# An antibody Fv against a DUF7674 domain-containing protein

An arginine on a helix of the target, a bacterial DUF7674 domain-containing protein, sits where the heavy and light chains of the starting Fv meet. Aromatic rings and acidic side chains surround it.

Target sequence: MADDDAMTPEELLGRLVRLFPDFAEYWNGPDNDERDSDGSFTLHGAFGEFSAYFCERYEELPAERVQALAWLLSECMADPDSDLDDAAASGFLENVAAERFHGDFERYLIGRPLEFYAQWGEGQGL

Starting design: VH: EVQLVESGGGLVQPGGSLRLSCAASGFTISDYWMHWVRQAPGKGLEWVASIVIEYGLTYYADSVKGRFTISADTSKNTAYLQMNSLRAEDTAVYYCARDAYTDGYPEGLDYWGQGTLVTVSS VL: DIQMTQSPSSLSASVGDRVTITCRASQSIATFLAWYQQKPGKAPKLLIYSADNLESGVPSRFSGSRSGTDFTLTISSLQPEDFATYYCQQDLKLPFTFGQGTKVEIK

A model of the two together, with the target as the first chain:
Amino acid sequence: MADDDAMTPEELLGRLVRLFPDFAEYWNGPDNDERDSDGSFTLHGAFGEFSAYFCERYEELPAERVQALAWLLSECMADPDSDLDDAAASGFLENVAAERFHGDFERYLIGRPLEFYAQWGEGQGL
Amino acid sequence: EVQLVESGGGLVQPGGSLRLSCAASGFTISDYWMHWVRQAPGKGLEWVASIVIEYGLTYYADSVKGRFTISADTSKNTAYLQMNSLRAEDTAVYYCARDAYTDGYPEGLDYWGQGTLVTVSS
Amino acid sequence: DIQMTQSPSSLSASVGDRVTITCRASQSIATFLAWYQQKPGKAPKLLIYSADNLESGVPSRFSGSRSGTDFTLTISSLQPEDFATYYCQQDLKLPFTFGQGTKVEIK
């Protein structure tokens, strides 16, 4: 793990909002439990709320942006011992794995994101 | 007509402070990502800071983090860049720019202001 | 950070020439690349977004293309008003990064 280059929750949110601008509407909406009263949040919280957005909107997302998300997931999961890896895996990939689009989204993934994601499809009766 | 007008540049000593303004017209800045991009004399373009105004999200280049603050006043349709602890290497023309949208996705900086010169010199 | 390496750093050409400028990203950015034109004393102007889409009002002699991480801006028949410096920029992730620029001069 490099020095202070680790992605912060705010940086992760920025990456997600850049790729999917209308996620900011979800993030700031009344149903978002992942923000504390002072506005603070965690990596898991950002990925968790994003997973809800992604599940709802998948069919209308441009393929190029879904591909860029897959690259972000590979970046997040580069160090399997990191908090960022855990947030991407359990905060996002687990949450989206049961969806009807499981097989379609799987095709974007490589490496550790794919290895993690694929096991959920098998165990979830997809 | 979309227009961006920067102001607030000038000559300042190292360690000093300036606040830049970017007055927007012809669109509502809270609907867009807004950016500051700078260009040192005779050099290329460098991204400095961004704000997603409606949602209060701000981002900074490492070279300015902790010293610069991007903000906005939606009632004045104006973005700001507060620059503290200025250094000689901050000398540049500072542009504000709007991020374009195609089908709701940001794609390129489609409108830029004329720029405002900041000179940091003893 | 994603480095954008532009070439050439300058070129001289005559009116009517075909001009090609290239830009290489240090990692995959798909089509998240824009091209800008900047004339002396002026702000940059968006020419191309998403690698090959022409911005409204930009003449059709400008075009963009991509091969992997290599991007190309082409001016099919150089005009007097095209003498400027051209920059590529990746807009996939912050920090946004620009190429160092290519100055196009009249021969």

Numbering runs sequentially along each chain, which makes this residue target Arg18. Structures and changes in binding are all computed, and none is confirmed by measurement.

## CDR-H3 and the loops around it

Under heavy-chain D103P + light-chain T31F, predicted affinity for the target goes down sharply. Light-chain Thr31 starts out hydrogen-bonded to target Glu64, a bond phenylalanine's side chain cannot make, while heavy-chain Asp103 has no stable contact. The mutant cannot be placed reliably, and either mutation could be responsible.

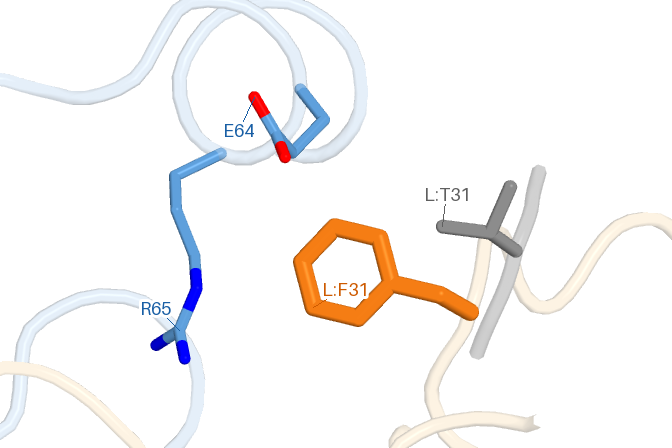
Light-chain T31F, with the old side chain gray, the new one orange, and target Glu64 and Arg65 blue. Only one of the repeated predictions is pictured each time, with dashes for its possible hydrogen bonds; the text counts only contacts that most of the models share.

Heavy-chain Y59N + light-chain F32A, compared with the running best, is predicted to reduce affinity greatly. Heavy-chain Tyr59 normally hydrogen-bonds to the backbone of target Gly14, and light-chain Phe32 lies against target Leu19 and Arg65. The shorter replacements may not reach, though no trustworthy pose emerges to check this.

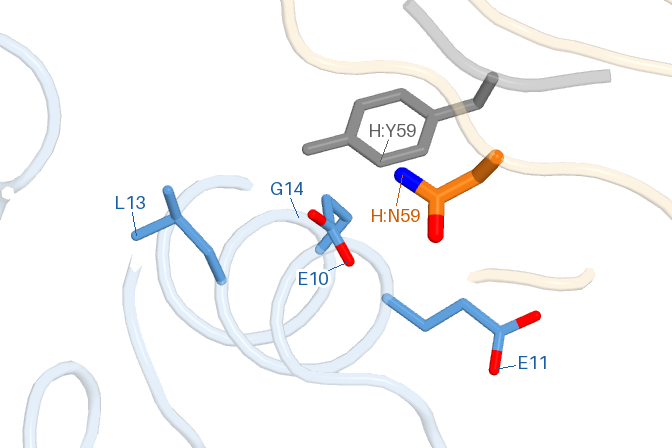
Heavy-chain Y59N beside target Glu10, Glu11, Leu13 and Gly14.

The heavy-chain D99E + light-chain L94F mutant's modelled grip is tighter than before. Heavy-chain Glu99 keeps the salt bridge to target Arg18, and light-chain Phe94 rests against that arginine, where leucine had no lasting contact. Heavy-chain Leu57 and Tyr101 lose target Leu13 and Pro21, respectively. The longer acid and added ring may enclose the arginine better, but their effects are inseparable here. Both carry forward.

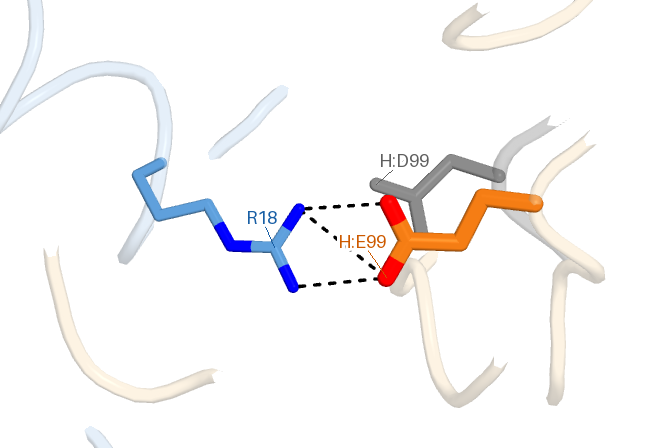
Heavy-chain D99E beside target Arg18.

According to the structural model, heavy-chain G104Q + light-chain F32R decreases binding severely. In the running best, heavy-chain Gly104 grazes target Pro21 and light-chain Phe32 leans on target Arg65. The mutant's placement is uncertain, so crowding by glutamine and repulsion between arginines are only possibilities.

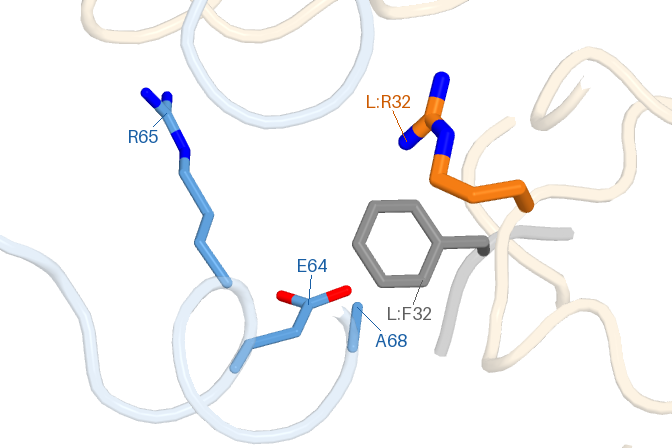
Light-chain F32R near target Glu64, Arg65 and Ala68.

If I had to sum up the prediction for heavy-chain E107D in a word, it'd be better. Neither acid makes a persistent target contact from this CDR-H3 position, so the contacts do not explain the gain. The mutation joins the running best.

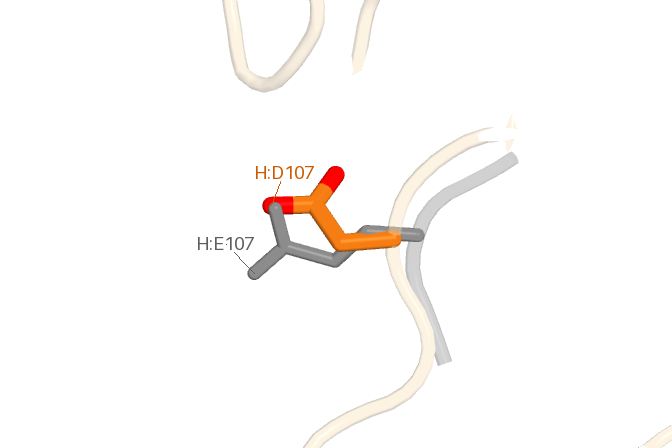
Heavy-chain E107D, with no target residue close enough to draw.

Following heavy-chain W33V + light-chain A30L, computed binding is much reduced. Heavy-chain Trp33 covers target Val17 and Arg18, and valine holds neither. Light-chain residue 30 keeps target Glu64 but trades Trp71 for Ala68, and heavy-chain Tyr59 loses its hydrogen bond. Removing the broad indole is a plausible cause, though it is not tested alone.

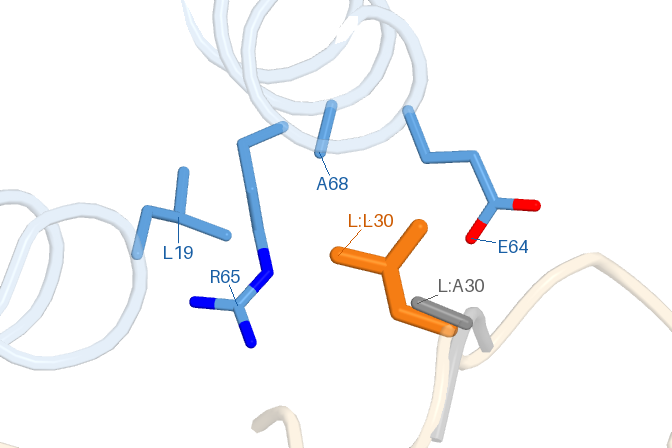
Light-chain A30L near target Leu19, Glu64, Arg65 and Ala68, with the old binder laid onto the new pose.

## CDR-H2, CDR-L1 and the pocket for target Arg18

Under heavy-chain L57F + light-chain S28L, predicted affinity goes up. Heavy-chain Leu57 touches only target Val17, whereas phenylalanine spans Leu13, Val17 and Ala24. Light-chain residue 28 stays against target Trp71, now with a greasier side chain. Either mutation may help by burying more nonpolar surface, and both are kept.

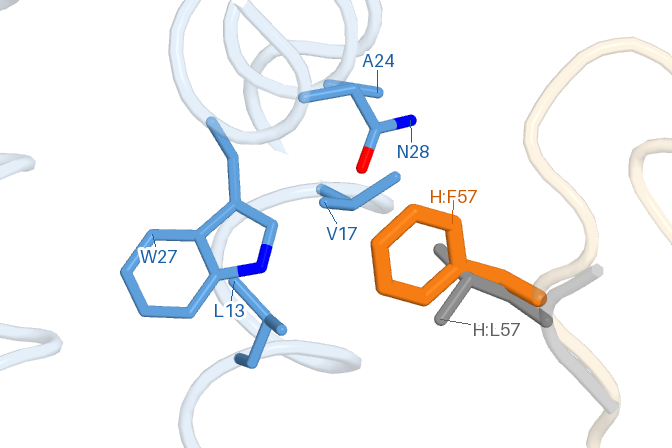
Heavy-chain L57F among target Leu13, Val17, Ala24, Trp27 and Asn28.

Heavy-chain E99G, compared with the running best, is predicted to reduce affinity steeply. Glycine gives up the salt bridge to target Arg18, and heavy-chain Trp33 slips off target Val17. This lone mutation suggests that the enclosed arginine needs a countercharge here, although glycine may also loosen the loop.

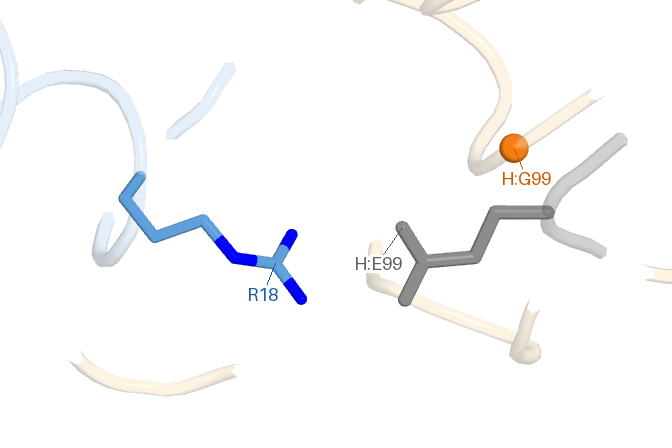
Heavy-chain E99G beside target Arg18.

The heavy-chain Y59H mutant's predicted grip is looser than before. Histidine still sits against target Gly14 but lacks tyrosine's hydrogen bond to its backbone, probably because it is too short. Nearby, heavy-chain Phe57 loses target Ala24.

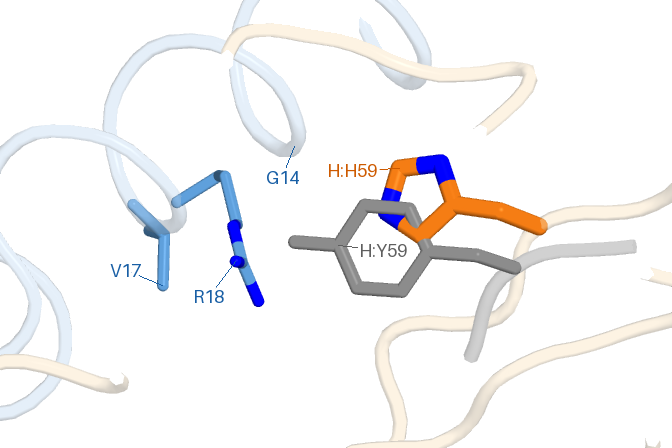
Heavy-chain Y59H near target Gly14, Val17 and Arg18.

According to the model, heavy-chain P106I + light-chain L28T decreases binding greatly. Heavy-chain Pro106 nestles against target Arg18 and Pro21 while its backbone hydrogen-bonds to target Arg65. Isoleucine retains only the Arg18 contact. Light-chain Thr28 still meets target Trp71, so I suspect the loss of proline's loop-shaping ring, without being able to isolate it.

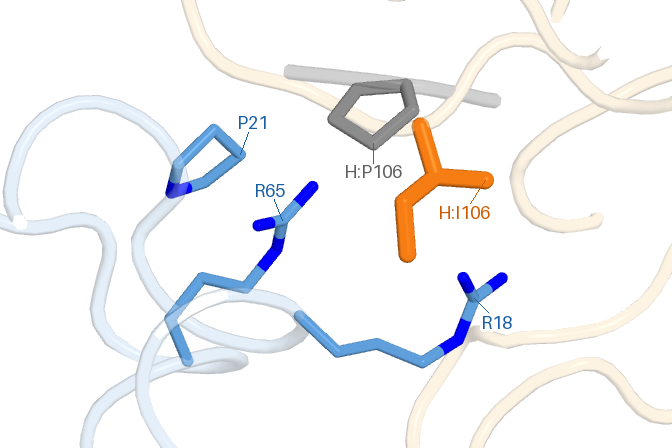
Heavy-chain P106I among target Arg18, Pro21 and Arg65.

In a word, the prediction for light-chain T31N + F32N is worse. Light-chain Asn31 preserves threonine's hydrogen bond and packing with target Glu64, but Asn32 abandons the ring's contacts with target Glu64, Arg65 and Ala68. A small amide seems a poor substitute for an aromatic face along this helix.

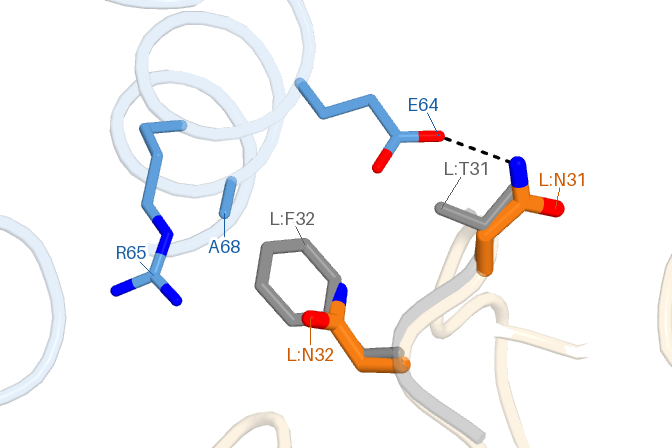
Light-chain T31N + F32N beside target Glu64, Arg65 and Ala68.

Following heavy-chain H35E + light-chain F96D, modelled binding is reduced. Light-chain Asp96 replaces ring packing on target Arg18 with a salt bridge, while heavy-chain Glu99 and Pro106 lose their hold on that arginine. Heavy-chain His35 only brushes it, and Glu35 finds no stable partner. The added acids appear to displace the existing salt bridge instead of reinforcing it.

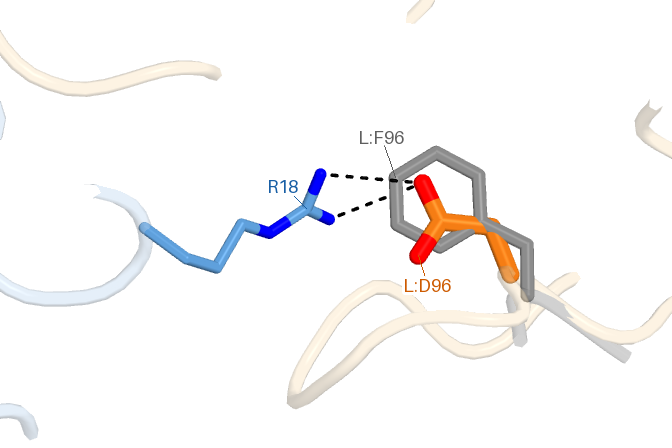
Light-chain F96D beside target Arg18.

Under heavy-chain Y55R, predicted affinity holds about steady. Tyrosine lies against target Ala24 and Glu25 and hydrogen-bonds to the latter. Arginine forms a salt bridge with target Glu25, touches Pro21 and Ala24, and makes hydrogen bonds involving backbone atoms with Pro21 and Asn28. The cost of ordering and desolvating arginine may cancel these gains. The running best keeps tyrosine.

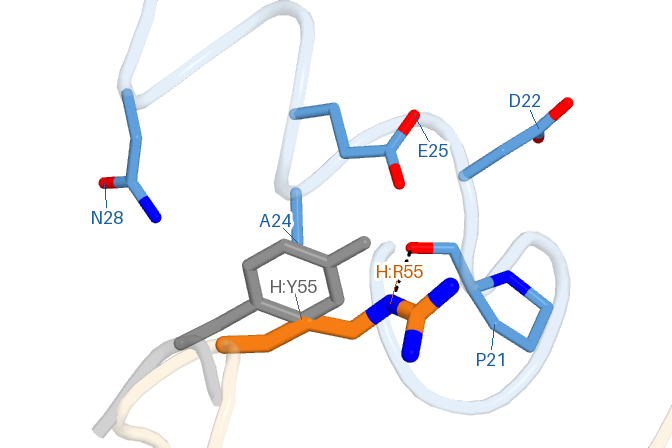
Heavy-chain Y55R near target Pro21, Ala24, Glu25 and Asn28.

## From target Trp71 back to Gly14 and Arg18

Light-chain T31L + L92W, compared with the running best, is predicted to reduce affinity. Light-chain Leu31 touches target Glu64 without threonine's hydrogen bond. Where light-chain Leu92 meets only target Trp71, tryptophan also reaches Ala68, Leu72 and Glu75, with hydrogen bonds to Glu75 and, through its backbone, Arg15. The pose shifts, perhaps to accommodate the bulk, and heavy-chain Trp33 loses target Val17.

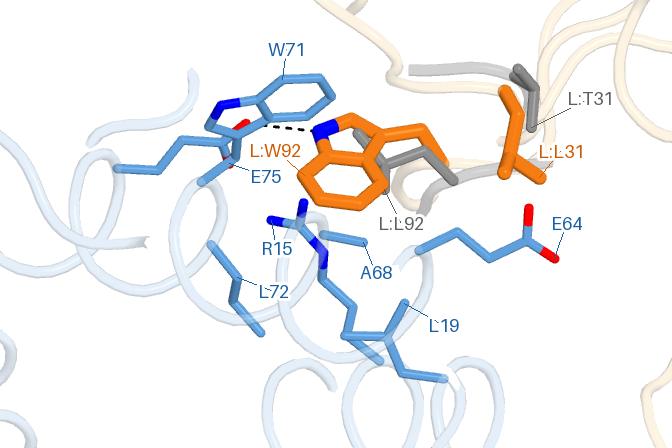
Light-chain T31L + L92W near target Arg15, Glu64, Trp71 and Glu75, with the old binder laid onto the new pose.

The heavy-chain Y59P mutant's computed grip is looser than before. Proline loses both the packing and the hydrogen bond at target Gly14, and neighboring CDR-H2 contacts rearrange. As with histidine, the missing tyrosine hydroxyl is a likely factor.

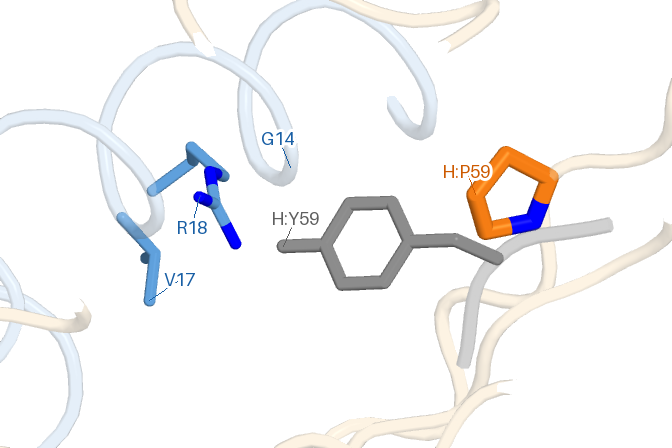
Heavy-chain Y59P near target Gly14, Val17 and Arg18.

According to the structural model, light-chain L92W alone decreases binding sharply. Tryptophan again extends beyond target Trp71 to Arg15, Ala68, Leu72 and Glu75, but heavy-chain Trp33 leaves target Val17 and heavy-chain Tyr55 leaves target Glu25. Extra contact on one side seems to come at the expense of fit on the other.

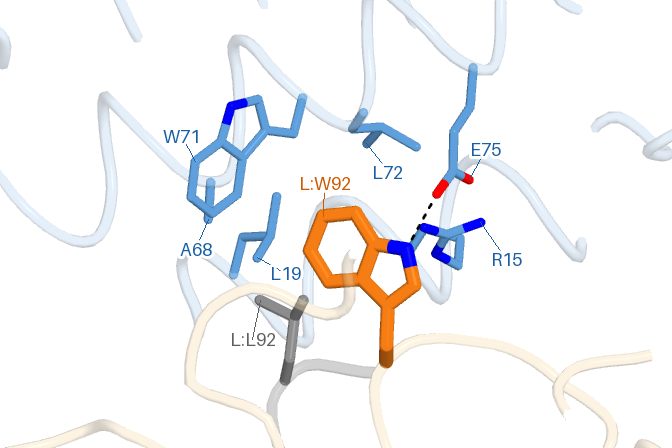
Light-chain L92W among target Arg15, Ala68, Trp71, Leu72 and Glu75.

Summed up briefly, the prediction for heavy-chain E99R is much worse. The salt bridge to target Arg18 gives way to positive charges side by side, and heavy-chain Tyr59 loses its bond to target Gly14. Together with the glycine mutant, this points to a need for negative charge here.

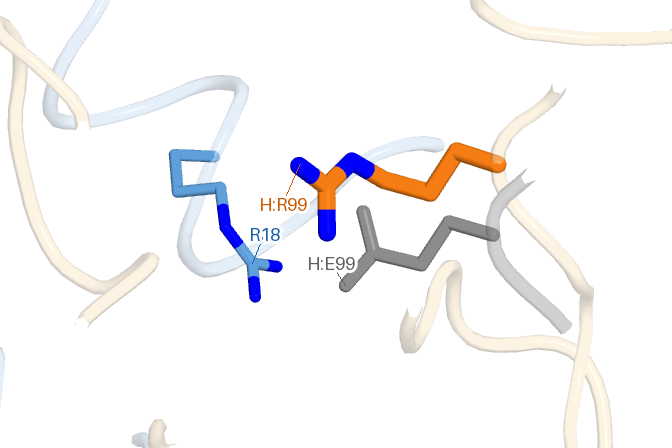
Heavy-chain E99R beside target Arg18.

## The whole interface

The overall best carries heavy-chain L57F + D99E + E107D and light-chain S28L + L94F. Its interface is confidently modelled, and it is predicted to bind far better than the starting design.

Final design: VH: EVQLVESGGGLVQPGGSLRLSCAASGFTISDYWMHWVRQAPGKGLEWVASIVIEYGFTYYADSVKGRFTISADTSKNTAYLQMNSLRAEDTAVYYCAREAYTDGYPDGLDYWGQGTLVTVSS VL: DIQMTQSPSSLSASVGDRVTITCRASQLIATFLAWYQQKPGKAPKLLIYSADNLESGVPSRFSGSRSGTDFTLTISSLQPEDFATYYCQQDLKFPFTFGQGTKVEIK

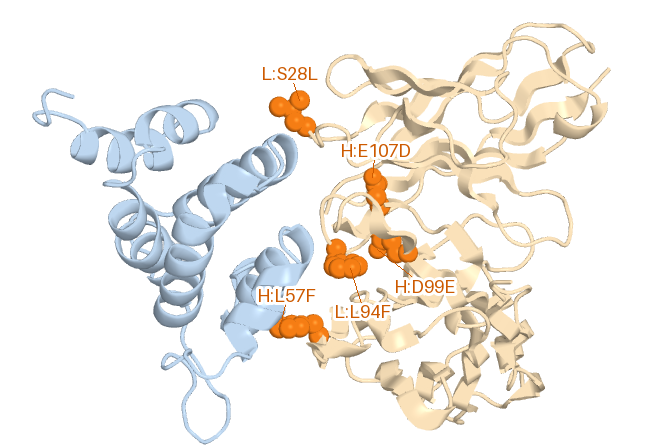
The final complex, with the target pale blue, the binder pale orange, and side chains that differ from the start as orange spheres.

The predictions favor a pocket for target Arg18 with an acid at heavy-chain 99, lined by the rings of heavy-chain Trp33 and Pro106 and light-chain Phe94 and Phe96. Beside it, they favor heavy-chain Tyr59 for its hydrogen bond to the target Gly14 backbone. The acid and the tyrosine are supported by single mutations, while the lining is inferred from paired ones.

On the flanks, paired mutations suggest nonpolar cover: heavy-chain Phe57 over target Leu13, Val17 and Ala24, light-chain Leu28 on target Trp71, and light-chain Phe32 along target Glu64, Arg65 and Ala68. Heavy-chain 55 accepts tyrosine or arginine, and heavy-chain 107 prefers aspartate to glutamate for no visible reason.

The predictions disfavor removing or reversing the charge at heavy-chain 99, crowding further acids around target Arg18, shrinking the contacting aromatics, and placing tryptophan at light-chain 92, even though it touches more of the target.